Tuning a nanobody against a histidine triad protein

The target is a histidine triad (HIT) family protein from the Terrabacteria group: MISHAPDGYECPFCFLLAGGETEIDSQSDVVLRTELATAFVASGWWANNRGHVIVIPNEHHENIYDLPAEYGHAVHDVVREIAVAMREAYGCEGISTRQHNEPAGGQDAWHFHVHVIPRYHGDDLYGSKPLPGFATGEQRRPYADKLLAVLRDQADRRQPRADQQVAAGEQRAVADLPQRDRVAHHVDQSGETGGDQERVQPVQ

The starting nanobody, numbered sequentially along its chain: QVQLQESGGGLVQAGGSLRLSCAASGSFSSKYWMTWYRQAPGKQREWVATMSSRGRKEYASSVEGRFTLSRDNAKNTVYLQMNSLKPEDTAVYYCNLVDGVYYYWGQGTQVTVSS

All structures, and every verdict on binding, are computed rather than measured.

The binder's Thr50 hydrogen-bonds to the backbone of target Ala18, and its Tyr104 grazes target Arg161 and Glu170. Does p.Thr50Val with p.Tyr104Leu raise, lower or preserve binding? It lowers predicted binding sharply. Leu104 finds no lasting partner, while Val50 still touches Ala18 but lacks the hydrogen-bonding hydroxyl, a plausible cause.

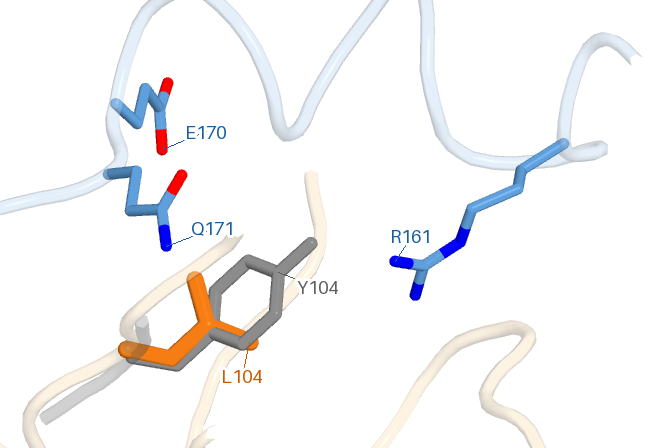
The p.Tyr104Leu site, with the old side chain gray, the new one orange, and target Arg161, Glu170 and Gln171 blue. Each close-up shows one of several predicted models, with close polar atoms joined by dashes; a bond that most other predictions lack is treated as absent in the text.

Binder Trp33 rests against target Arg33 and Asn58, and binder Tyr103 against target Val30, bonding to its backbone. Does a variant with p.Trp33Asp and p.Tyr103Val lose or gain affinity? It loses much of its predicted affinity. No reliable binding arrangement emerges, perhaps because two broad aromatic surfaces are gone.

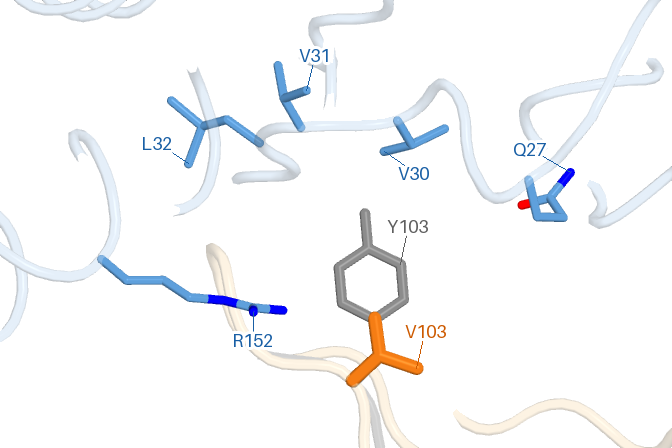
The p.Tyr103Val site, with target Val30, Val31 and Arg152.

Binder Tyr102 lies against target Arg152 and hydrogen-bonds to target Asp156. Would p.Tyr102Trp, with p.Thr50Lys at the contact with target Ala18, make a stronger or weaker candidate? Much weaker, the prediction suggests. The variant cannot be placed with confidence; lysine may crowd Ala18, and tryptophan lacks tyrosine's hydroxyl.

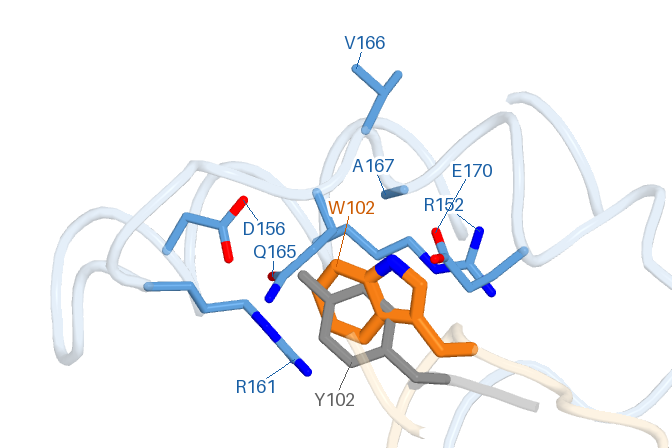
The p.Tyr102Trp mutation overlaid on the earlier pose, with target Arg152 and Asp156.

Binder Lys31 forms a salt bridge with target Glu35, and binder Thr35 brushes target Ala18. Do p.Lys31Tyr and p.Thr35Val leave affinity intact? Yes, predicted affinity is about the same, and the starting design remains the current lead. Tyr31 leans on Glu35, and Val35 stays peripheral. The bridge may be dispensable, or offset by a new bond from binder Ser53 to the Glu35 backbone.

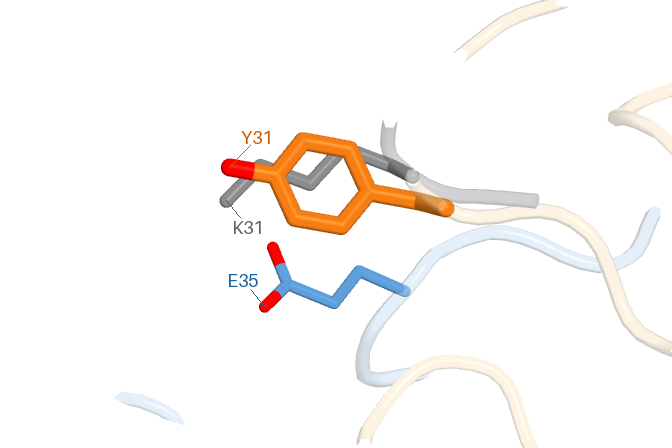
The p.Lys31Tyr site, with target Glu35.

Binder Arg54 pairs with target Glu35 and Glu70 and touches target Leu36. Suppose p.Arg54Ala is introduced, along with p.Thr50Gly opposite target Ala18: what happens? Binding is expected to weaken greatly. No dependable pose is found, plausibly because the mutations remove both a complementary charge and a hydrogen-bonding hydroxyl.

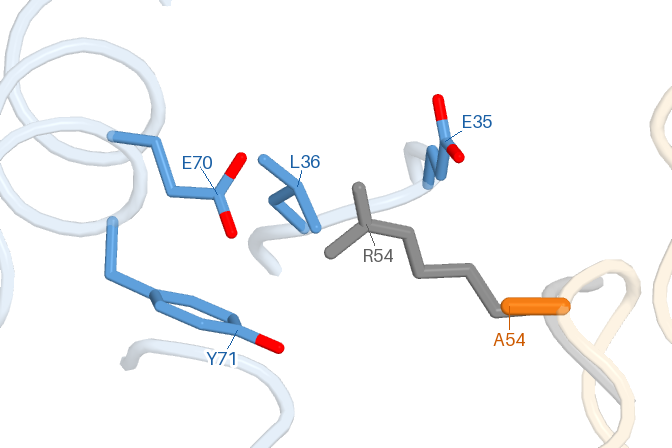
The p.Arg54Ala mutation overlaid on the earlier pose, with target Glu35, Leu36 and Glu70.

Binder Val98 and Tyr103 sit against target Arg33 and Val30, respectively. How do p.Val98Ala and p.Tyr103Gly change binding? They severely erode modelled binding. The placement becomes uncertain, probably because the trimmed loop offers too little surface, and glycine may also loosen it.

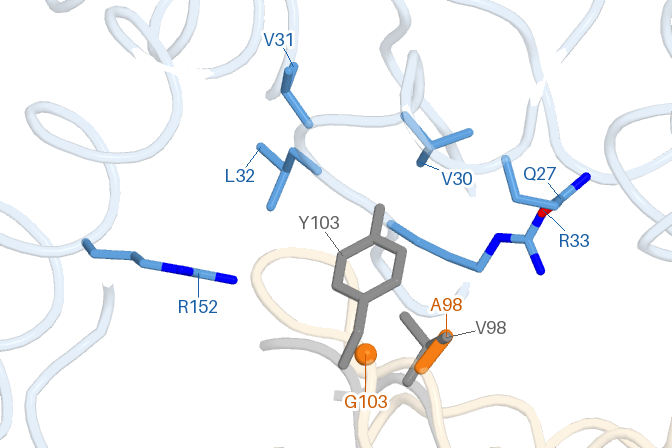
The p.Val98Ala and p.Tyr103Gly mutations overlaid on the earlier pose, with target Val30 and Arg33.

Binder Gly100 makes a backbone-to-backbone hydrogen bond with target Arg33, while binder Lys31 pairs with target Glu35. Do p.Lys31Arg and p.Gly100Tyr raise, lower or preserve binding? They raise predicted binding, and this variant becomes the current lead. Arg31 keeps the salt bridge. Tyr100 keeps the backbone bond, nestles against target Leu32, Thr34, Glu81 and Ala155, and hydrogen-bonds to Glu81. Filling space that glycine leaves empty probably helps, though neither mutation is tested alone.

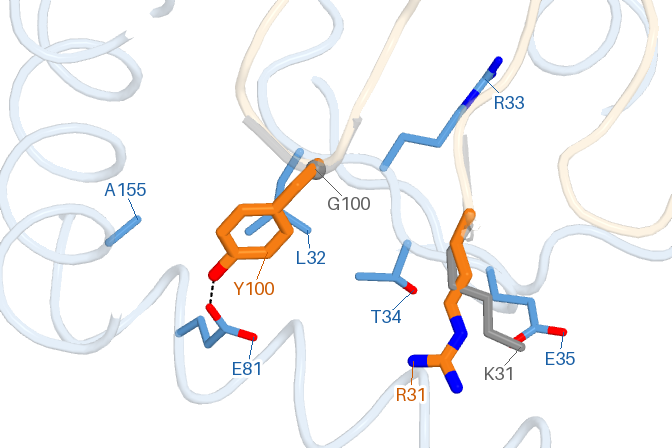
The p.Gly100Tyr and p.Lys31Arg sites, with target Leu32, Glu35 and Glu81.

With binder Arg31 and Tyr100 now engaging target Glu35 and the Glu81 patch, does applying p.Arg31Asn and p.Tyr100Ala lose or gain affinity? It brings a large predicted loss. Asn31 merely touches Glu35, and Ala100 keeps only the backbone bond. The pose shifts, breaking salt bridges from binder Arg45 and Arg54 to target Glu21 and Glu70, so the replaced side chains may steady the wider interface.

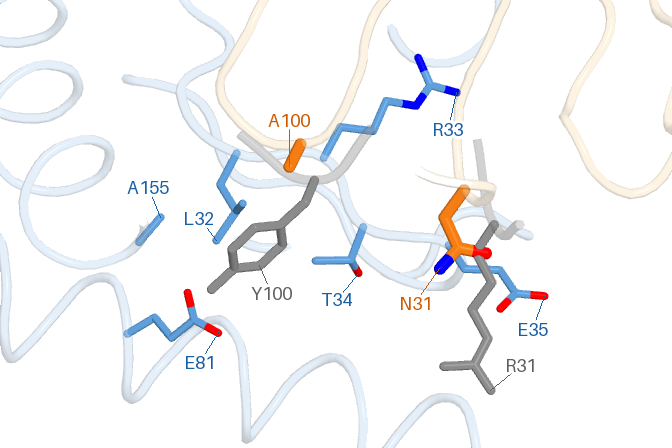
The p.Tyr100Ala and p.Arg31Asn sites, with target Arg33, Glu35 and Glu81.

In the current lead, Glu58 touches target Ala18, and Tyr103 bonds to the target backbone at Val30 and Val31. Would p.Glu58Lys with p.Tyr103Arg make a stronger or weaker candidate? Stronger, by prediction, so both join the current lead. Lys58 still touches Ala18, and Arg103 bonds to the backbone of target Gln27 and Val30, despite the like charge of target Arg152 nearby. The binder shifts, and its Arg56 pairs with target Glu59. Added positive charge may suit this glutamate-rich site.

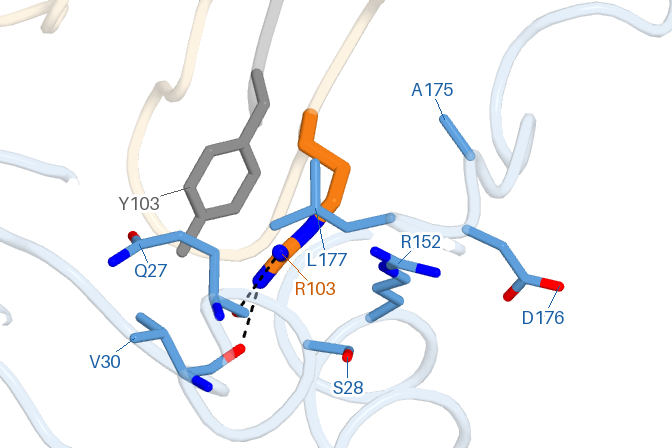
The p.Tyr103Arg site, with target Gln27, Val30 and Arg152.

Binder Thr50 still bonds to target Ala18, and binder Tyr102 to target Asp156. Do p.Thr50Arg and p.Tyr102Trp leave affinity intact? No, computed affinity drops steeply. No trustworthy pose emerges; as with the earlier lysine and tryptophan pair, extra bulk and lost hydroxyls are plausible causes.

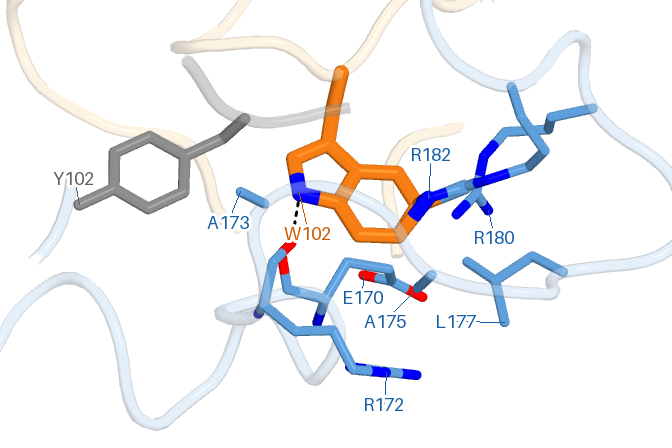
The p.Tyr102Trp site, with target Glu170, Arg172 and Leu177.

Binder Arg54 bridges target Glu35 and Glu70, while binder Tyr102 meets target Arg152 and Asp156. What would happen with p.Arg54Tyr and p.Tyr102His? Binding is predicted to weaken greatly. The binder's position is unresolved. Tyrosine cannot form salt bridges and histidine may fall short of Asp156, so either could contribute.

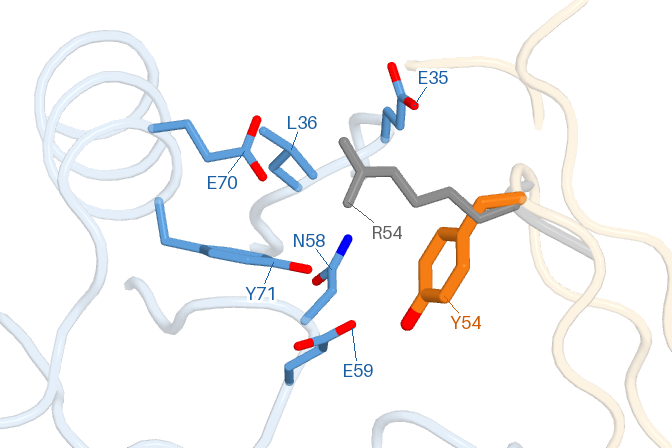
The p.Arg54Tyr mutation overlaid on the earlier pose, with target Glu35 and Glu70.

Binder Tyr100 now hydrogen-bonds to target Arg158 as well as Glu81. How does binding change with p.Tyr100Thr, plus p.Arg54Ser opposite target Glu35 and Glu70? Modelled binding erodes. In a shifted pose, Ser54 only skims Glu35 and Thr100 retains just the backbone bond. The lost salt bridges and ring contacts probably outweigh new packing between binder Arg56 and target Glu59.

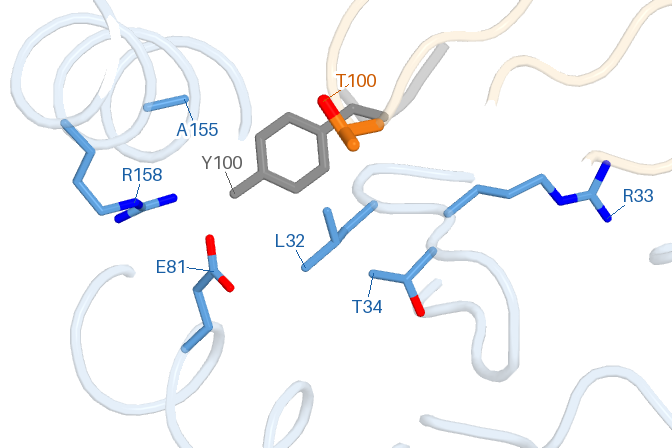
The p.Tyr100Thr site, with target Arg33, Glu81 and Arg158.

Binder Tyr100 covers the target's Glu81 patch, and binder Arg103 holds the target backbone at Gln27 and Val30. Do p.Tyr100Ser and p.Arg103Phe raise, lower or preserve binding? They lower predicted binding substantially. The pose moves, and Ser100 keeps only its backbone bond. Phe103 settles against target Val30, Val31 and Leu148, but this hydrophobic contact apparently cannot repay the losses.

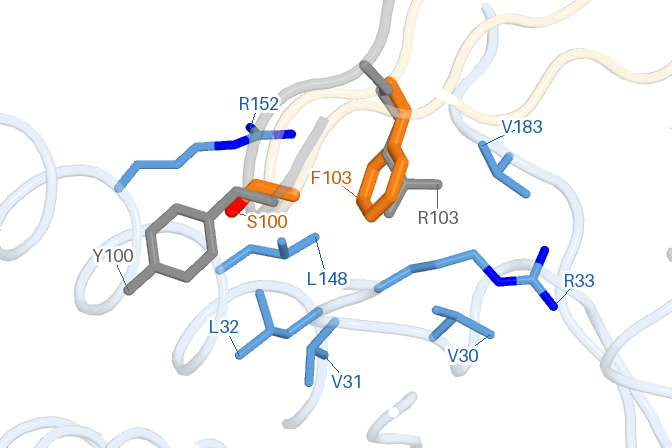
The p.Arg103Phe and p.Tyr100Ser sites, with target Val30, Arg33 and Leu148.

Binder Trp33 spans target Arg33 and Asn58. Does a variant combining p.Trp33Phe with p.Tyr100Ser, at the target's Glu81 patch, lose or gain affinity? It is predicted to lose heavily. The binder shifts and its Arg56 gains packing against target Glu59, but Phe33 reaches only Arg33 and Ser100 offers only the backbone bond. Both smaller side chains probably leave useful surface uncovered.

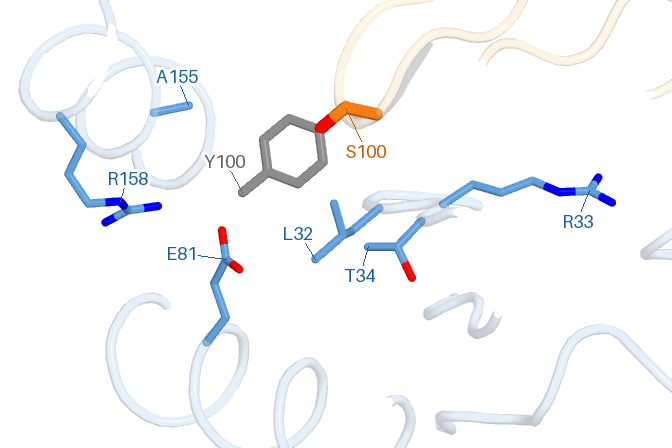
The p.Tyr100Ser site, with target Leu32, Glu81 and Arg158.

In the current lead, Ser27 has no stable target contact, and Ser53 just grazes target Glu35. Would p.Ser27Leu with p.Ser53Arg make a stronger or weaker candidate? Far weaker, according to the prediction. Neither new residue finds a steady partner, so their own contacts do not explain it. The pose shifts and binder Arg54 loses its bridge to target Glu70, suggesting an indirect effect.

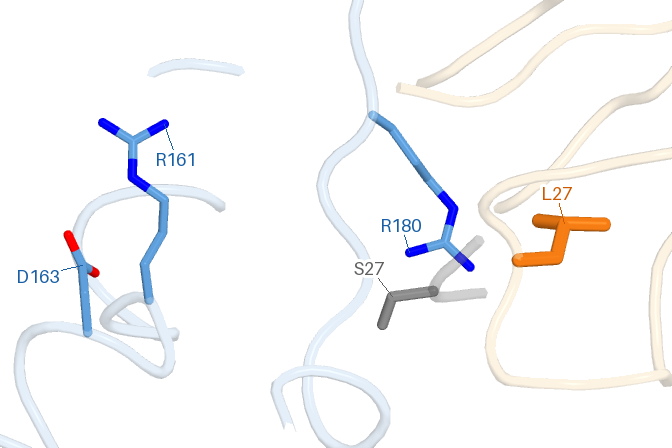
The p.Ser27Leu site, with target Arg161, Asp163 and Arg180.

The best design overall carries p.Lys31Arg, p.Glu58Lys, p.Gly100Tyr and p.Tyr103Arg, with a confidently modelled interface and better predicted binding than the start: QVQLQESGGGLVQAGGSLRLSCAASGSFSSRYWMTWYRQAPGKQREWVATMSSRGRKKYASSVEGRFTLSRDNAKNTVYLQMNSLKPEDTAVYYCNLVDYVYRYWGQGTQVTVSS

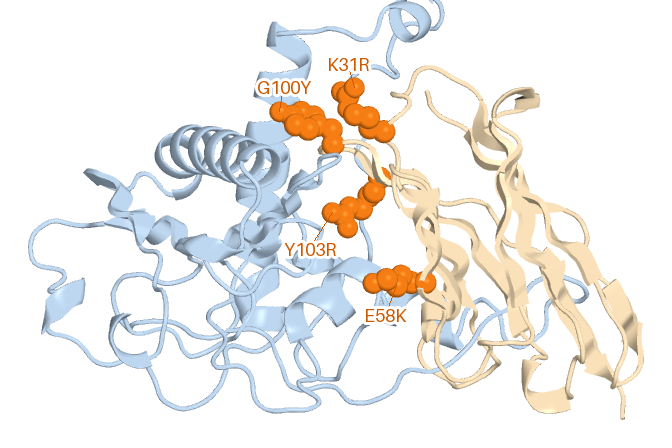
The final complex, with the target pale blue, the binder pale orange and side chains that differ from the start as orange spheres.

Because the mutations come in pairs, each position's preference is an inference. The predictions favor tyrosine at binder position 100, its ring against target Leu32, Thr34 and Ala155, with hydrogen bonds to target Glu81 and Arg158. They also favor keeping the binder's broad Trp33 on target Arg33 and Asn58, its small, polar Thr50 at target Ala18, its positive Arg54 between target Glu35 and Glu70, and its Tyr102 at target Arg152 and Asp156. Binder Arg103, bonding to the target backbone, is favored together with Lys58.

Binder position 31 seems more tolerant, and its salt bridge is absent from the final contacts. The binder's Tyr37, Arg45, Trp47, Val101 and Trp105 also carry the interface, though no alternatives are tried there. The predictions argue against shrinking the aromatic anchors, removing the charge at 54, replacing the hydroxyl-bearing residues at 50 and 102, and assuming that a position with little contact has room for a bulky side chain.